# Mutating a nanobody against a Thiocapsa phosphopantetheine-binding protein

The starting design was a 120-residue nanobody (VHH) that sat across a helical face and an adjoining loop of a phosphopantetheine-binding protein from an unclassified Thiocapsa. All structures and binding outcomes described here were computed, not measured.

Target sequence, possibly one domain of the protein: MFDDIEETLRDIISKSLKVDKDLIQKDSSLEDWGGDSLDFIETLFAIETQFDIGLPDVGGGRDLNFEKLANMVREQVAKRS

Starting design: QVQLQESGGGLVQAGGSLRLSCAASGSSFYAIKWGWYRQAPGKQRELLASISWDGSTNYADSVKDRFTISRDNAKNTVYLQINSLKPEDTAVYYCNSERVSRGGYSEDYWGQGTQVTVSS

Residues are numbered sequentially along each chain, without an antibody numbering scheme.

In the binder's CDR1, Tyr30 lay on the hydrophobic patch of target Ile41, Leu44 and Phe45. In CDR2, Trp53 met target Ser37 and Gly60. In CDR3, Val100 touched target Ile41, while Arg102 rested on target Phe45, formed a salt bridge with Glu48 and hydrogen-bonded to Thr49. The target's loop residue Asp57 made hydrogen bonds with binder Ala31 and Asn76 and a salt bridge with Arg99.

## Trial 1: W53Y and V100F

Binder Trp53 had packed against target Ser37 and Gly60, and Val100 against Ile41. Compared with the starting design, this pair is expected to hurt, and it was dropped. The variant could not be placed reliably, so its contacts were unknown. Phenylalanine may have been too bulky at position 100, or tyrosine's hydroxyl poorly suited to position 53.

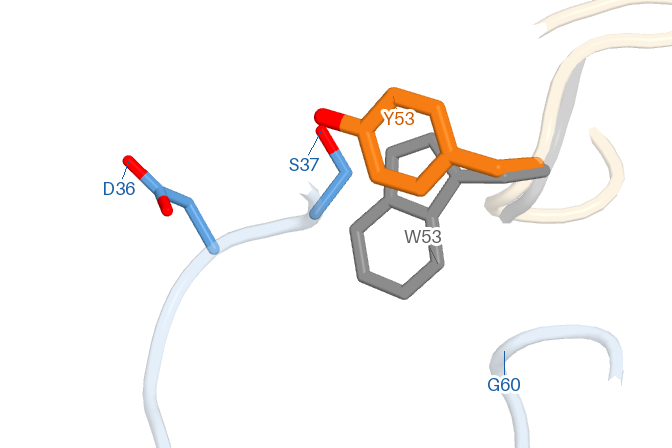
W53Y laid onto the earlier design's pose near target Asp36, Ser37 and Gly60, with the old side chain gray, the new one orange and target residues blue. Here and below, any dashes link polar atoms that lie close in one sampled model; the description keeps to bonds found in a majority of the models.

## Trial 2: Y30M and V100A

Binder Tyr30 had covered the hydrophobic patch and hydrogen-bonded to target Glu48, while Val100 touched target Ile41. The mutations are expected to hurt. No dependable binding position emerged, but methionine lacks the ring and hydroxyl, and alanine offers less surface for packing, so either could have contributed.

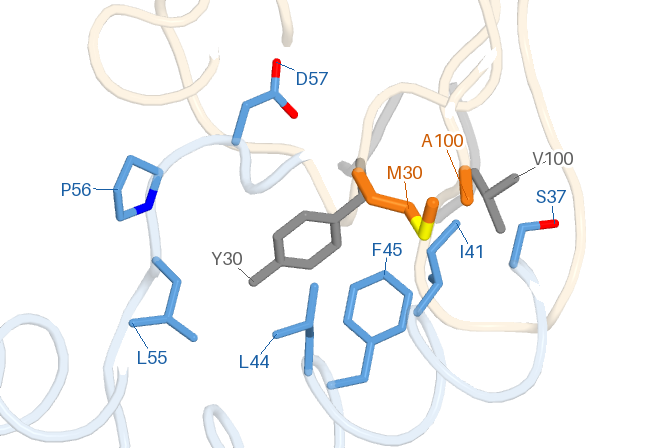
Y30M and V100A laid onto the earlier design's pose, with target Ile41, Leu44, Phe45 and Asp57.

## Trial 3: R99D and V100L

These CDR3 mutations replaced Arg99, which had paired with target Asp57, and Val100, which had touched target Ile41. Together they are expected to hurt. The variant's placement was uncertain, though an aspartate facing Asp57 would plausibly turn attraction into repulsion.

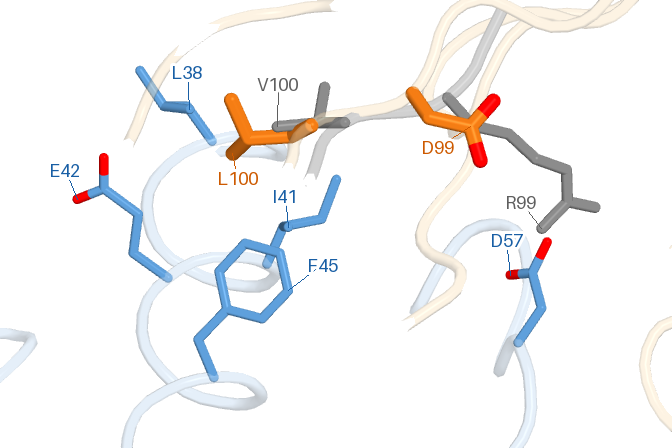
R99D and V100L with target Leu38, Ile41, Glu42, Phe45 and Asp57.

## Trial 4: W53F and G104K

Binder Trp53 had touched target Ser37 and shared a backbone hydrogen bond with Gly60, whereas Gly104 in CDR3 had no lasting contact. This combination is expected to help, and it became the current lead.

Phe53 kept the old contacts and also reached target Phe40, Ile41, Val58 and Gly59. Lys104 lay against target Glu42. The smaller ring probably fitted better between helix and loop, and lysine brought positive charge to an acidic surface, but their contributions could not be separated.

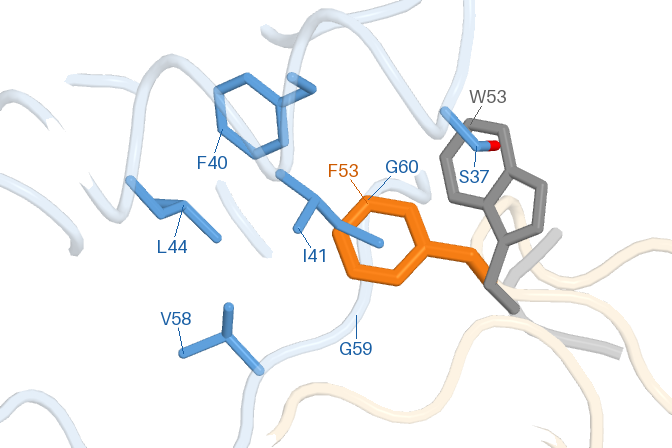
W53F among target Ser37, Phe40, Ile41, Val58, Gly59 and Gly60.

## Trial 5: F53Y and V100L

In the current lead, Phe53 occupied the site lined by target Phe40, Ile41 and Val58, and Val100 touched target Leu38 and Ile41. Enlarging both is expected to hurt badly. With no trustworthy structure of the complex, a buried hydroxyl at position 53 and crowding at position 100 remained only possible explanations.

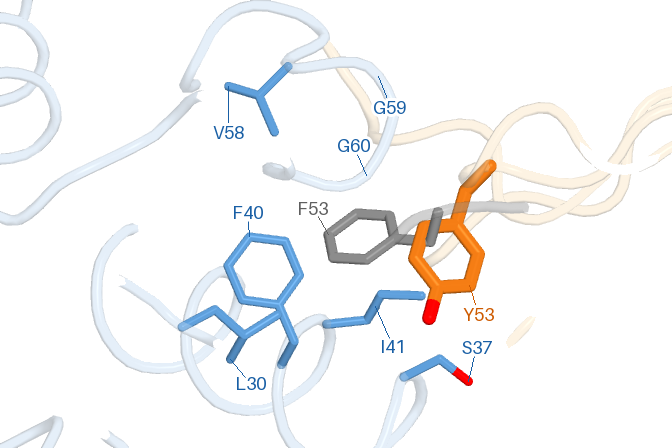
F53Y with target Leu30, Ser37, Phe40, Ile41 and Val58.

## Trial 6: Y30W and V100I

Binder Tyr30 had packed against target Ile41, Leu44, Phe45, Glu48 and Val58, and Val100 against target Leu38 and Ile41. These mutations are expected to hurt greatly. The variant had no reliable placement, perhaps because one or both larger side chains no longer fitted against the helix.

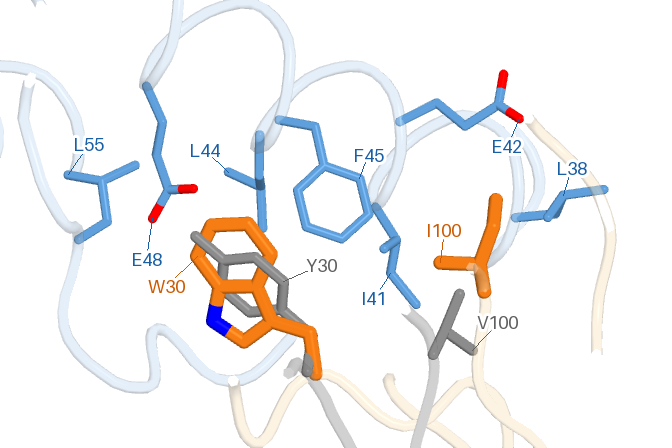
Y30W and V100I with target Leu38, Ile41, Leu44, Phe45 and Glu48.

## Trial 7: R99H and K104N

Binder Arg99 had formed the salt bridge with target Asp57, and Lys104 had touched target Glu42. Replacing the two is expected to hurt.

His99 made no persistent contact, Asn104 still touched Glu42, and binder Asn76 lost its packing against Asp57. Giving up two positive charges beside an acidic target was the likely cost.

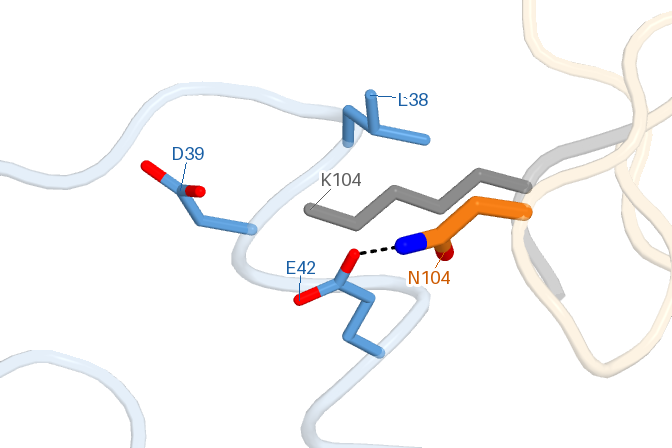
K104N near target Leu38, Asp39 and Glu42.

## Trial 8: Y30N and I32V

Both mutations fell in CDR1, where Tyr30 had covered the hydrophobic patch and Ile32 had touched target Ser37 and Ile41. They are expected to hurt severely. The new contacts could not be established, but shortening both residues, and making one much more polar, probably left the area around Ile41 poorly covered.

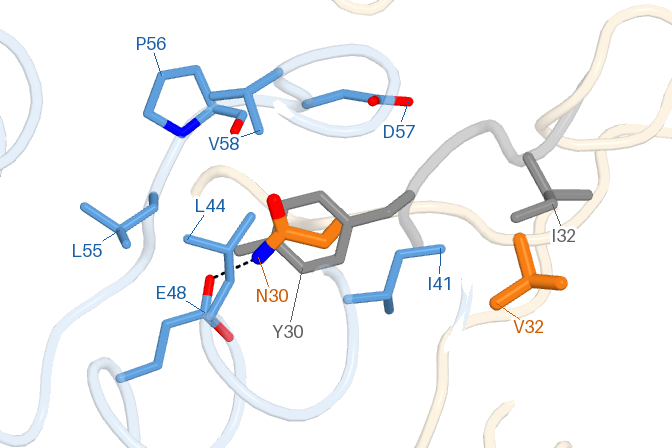
Y30N and I32V with target Ile41, Leu44, Glu48 and Val58.

## Trial 9: Y30V and G103Y

Binder Tyr30 had stretched across the patch to target Glu48, while Gly103 in CDR3 had no consistent partner. This pair is expected to hurt a great deal. The modelling settled on no clear arrangement. Valine was probably too short to stand in for tyrosine, and losing the glycine may also have strained CDR3.

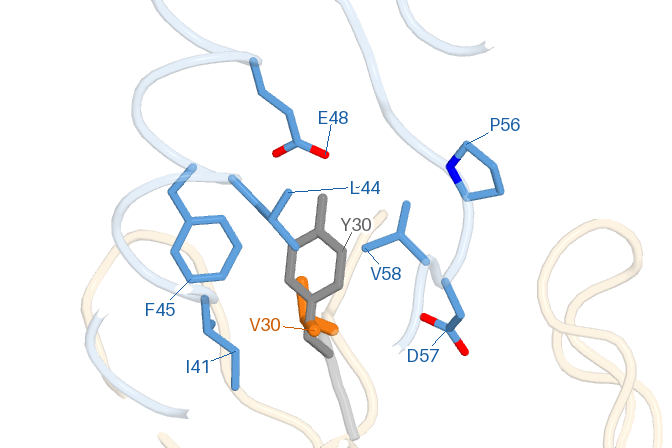
Y30V facing target Ile41, Leu44, Phe45 and Glu48.

## Trial 10: Y30L and R99L

Leucine replaced both binder Tyr30, which had hydrogen-bonded to target Glu48, and Arg99, which had paired with target Asp57. The exchange is expected to hurt substantially. No reliable complex was obtained, but leucine's side chain can make neither polar interaction, which suggested that hydrophobicity alone was not enough.

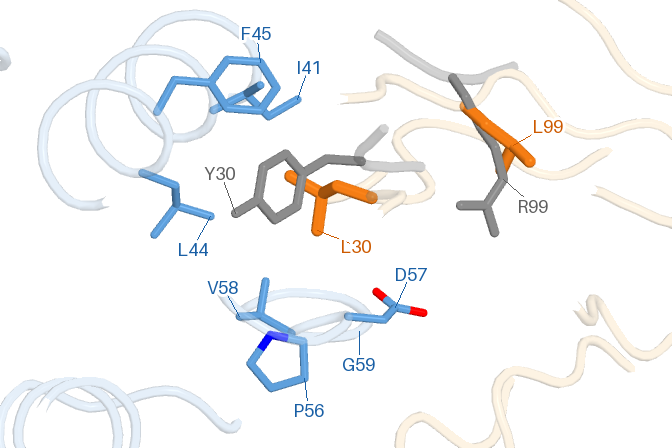
Y30L and R99L with target Ile41, Leu44, Phe45 and Asp57.

## Trial 11: F29T and D54S

Phe29 in CDR1 had made no stable contact, and Asp54 in CDR2 had only grazed target Ser37, Gly60 and Gly61. These mutations are expected to help greatly, and both joined the current lead.

Thr29 just brushed target Phe45 and Asp57, and Ser54 brushed Gly60 and Gly61. Elsewhere, binder Tyr30 traded target Val58 for Leu55, and framework Asn73 gained packing and a backbone hydrogen bond with target Asp57. Removing a negative charge near an acidic target may have helped, as may a small resettling of CDR1. The new residues' own contacts explained little.

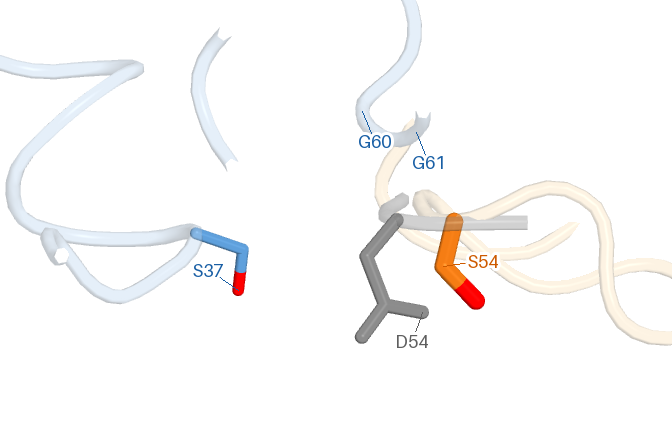
D54S beside target Ser37, Gly60 and Gly61.

## Trial 12: A31V and R99K

Both binder residues had held target Asp57, Ala31 through a backbone hydrogen bond and Arg99 through a salt bridge. Changing them is expected to hurt badly. The variant's position was unresolved. Valine may have crowded Asp57, or lysine may have kept arginine's charge without matching its reach and hydrogen-bonding geometry.

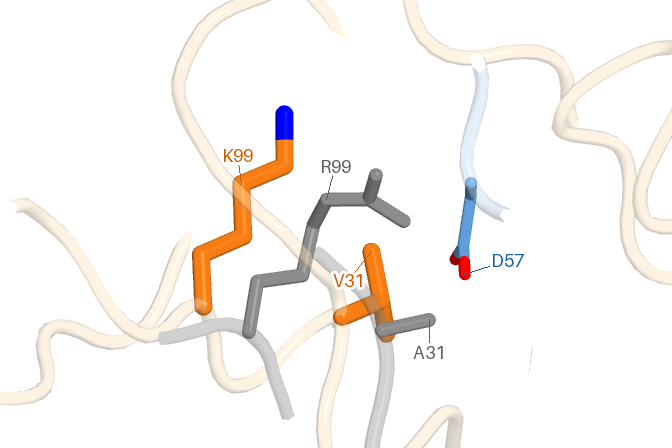
A31V and R99K around target Asp57.

## Trial 13: S28G and E107Y

Ser28 in CDR1 had lightly touched target Phe45 and Glu48, and Glu107 in CDR3 had no regular contact. The pair is expected to help, and it was carried into the current lead.

Gly28 only grazed Phe45, Tyr107 found no lasting partner, and binder Asn73 lost its backbone hydrogen bond to target Asp57. These contacts did not explain the gain, although removing another negative charge could have played a part.

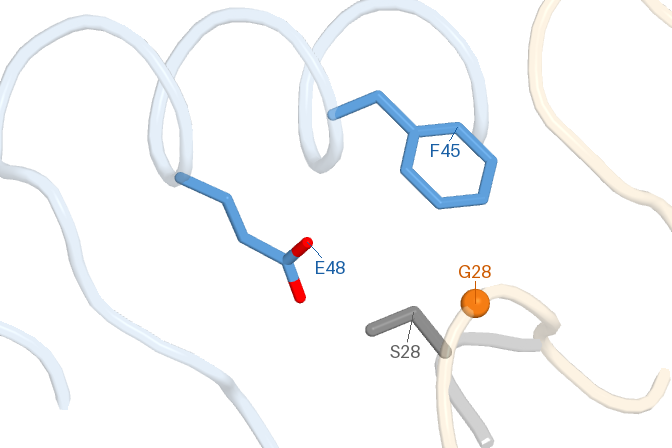
S28G near target Phe45 and Glu48.

## Trial 14: Y30I and S101N

Binder Tyr30 had contacted target Ile41, Leu44, Phe45, Glu48 and Leu55, while Ser101 in CDR3 skimmed target Glu42 and Phe45. The mutations are expected to hurt severely.

Ile30 stayed on the hydrophobic patch but lost Leu55 and Glu48, including the hydrogen bond. Asn101 made only faint contact with Phae45. The shorter reach at position 30 seemed the likelier cause, though it was not tested alone.

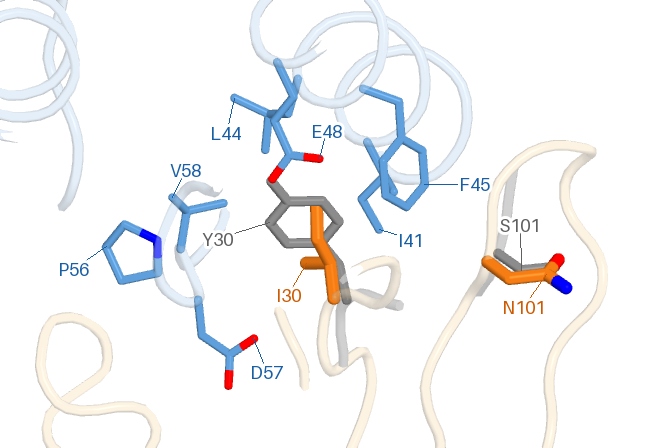
Y30I and S101N with target Ile41, Leu44, Phe45 and Glu48.

## Trial 15: S101G and K104S

Binder Ser101 had only glancing contacts. Lys104 by now lay against target Leu38, Asp39 and Glu42, with a salt bridge to Asp39 and a backbone hydrogen bond to Glu42. Trimming both is expected to hurt.

Gly101 brushed target Phae45, and Ser104 hydrogen-bonded to Glu42. That bond probably could not make up for the lysine's packing and charge pair.

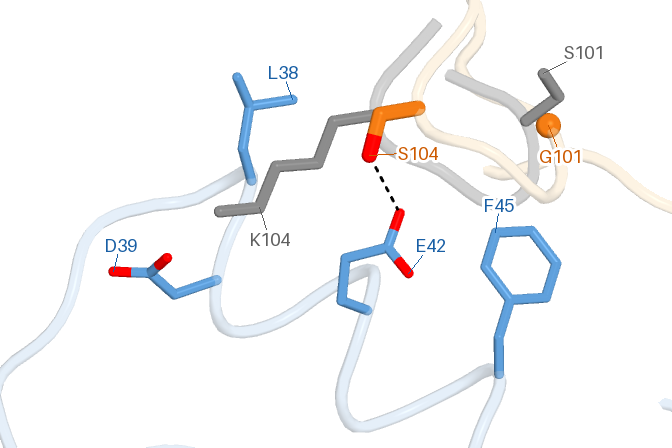
S101G and K104S with target Leu38, Asp39, Glu42 and Phe45.

## Trial 16: F53Y and K104R

Binder Phe53 had sat between the target's helix and loop, and Lys104 had paired with target Asp39. This combination is expected to hurt greatly.

Tyr53 retained target Ser37, Gly59 and Gly60 but lost the hydrophobic Phe40, Ile41 and Val58. Arg104 preserved the salt bridge and backbone hydrogen bond, and binder Asn73 gained a hydrogen bond to the backbone of Val58. The pattern suggested that the added hydroxyl kept the ring out of the nonpolar site.

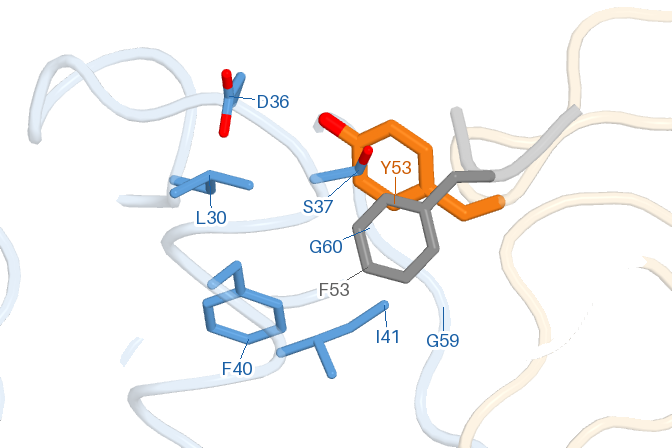
F53Y with target Ser37, Phe40, Ile41, Gly59 and Gly60.

## Trial 17: T29D and S54T

Binder Thr29 had made slight contact with target Phe45 and Asp57, and Ser54 with target Gly60 and Gly61. The two mutations are expected to hurt.

Asp29 kept the same faint contacts, and Thr54 packed against Gly60. Binder Tyr30 gained target Val58, but Arg102 lost its salt bridge with target Glu48. That loss and the new negative charge near Asp57 may have outweighed the extra packing.

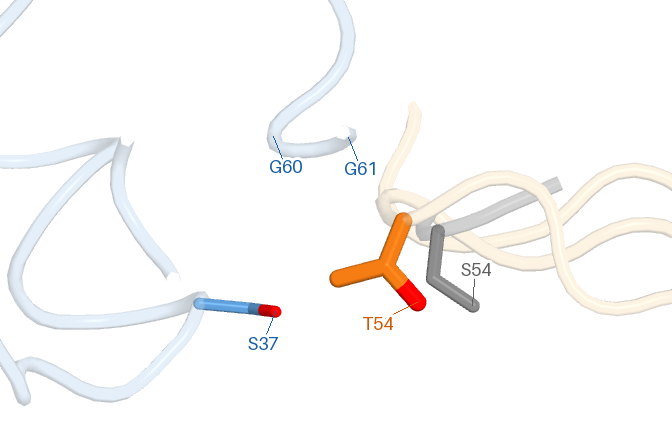
S54T beside target Ser37, Gly60 and Gly61.

## Trial 18: Y30V and W34E

In CDR1, Tyr30 had spanned the patch and bonded to target Glu48, while Trp34 had just reached target Asp57. Replacing them is expected to hurt badly.

Val30 touched only target Ile41 and Phe45, and Glu34 placed a negative charge close to Asp57. Binder Ala31 lost its hydrogen bond to Asp57, and Val100 its packing against Ile41. Reduced coverage and charge repulsion probably both contributed.

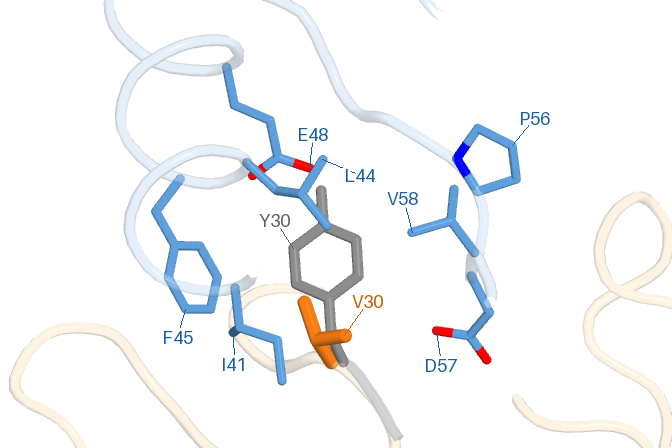
Y30V with target Ile41, Leu44, Phe45, Glu48 and Asp57.

## The design with S28G, F29T, W53F, D54S, G104K and E107Y

The best design combined the mutations of trials 4, 11 and 13. Together they are expected to help greatly relative to the start, and the interface was predicted with confidence.

Final design: QVQLQESGGGLVQAGGSLRLSCAASGSGTYAIKWGWYRQAPGKQRELLASISFSGSTNYADSVKDRFTISRDNAKNTVYLQINSLKPEDTAVYYCNSERVSRGKYSYDYWGQGTQVTVSS

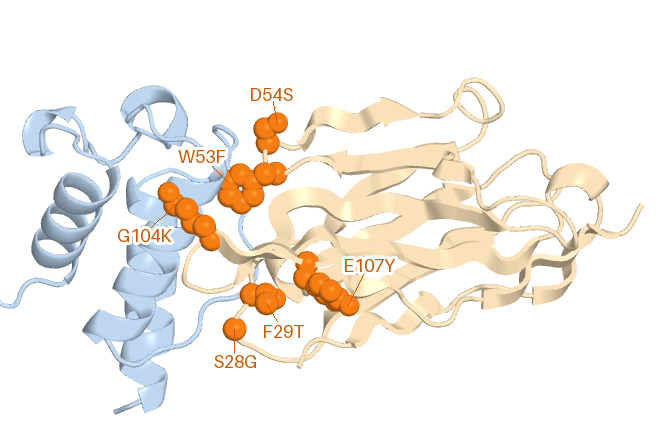
The whole final complex, with the target pale blue, the binder pale orange and the side chains that differ from the start as orange spheres.

## What this target wants from a binder

Every trial changed two residues, so preferences at single positions were inferred. The predictions favored two aromatic anchors on the binder. Tyr30 covered target Ile41, Leu44 and Phe45 while hydrogen-bonding to Glu48, and Phe53 put a plain nonpolar ring against target Phe40, Ile41 and Val58. A compact Val100 added packing against target Leu38 and Ile41.

Around this core, the predictions favored positive side chains facing the target's acids: Arg99 with Asp57, Arg102 with Glu48 and Lys104 with Asp39. Binder Ala31, Asn73 and Asn76 also held target Asp57, and the backbones of Gly103 and Lys104 bonded to target Glu42. Small, neutral residues suited binder positions 28, 29 and 54 at the rim.

Every variant that replaced Tyr30, Arg99 or Val100, or put tyrosine at position 53, fared worse, even when the change was conservative. The predictions favored avoiding those changes and keeping acidic binder residues away from this acidic surface, especially near target Asp57.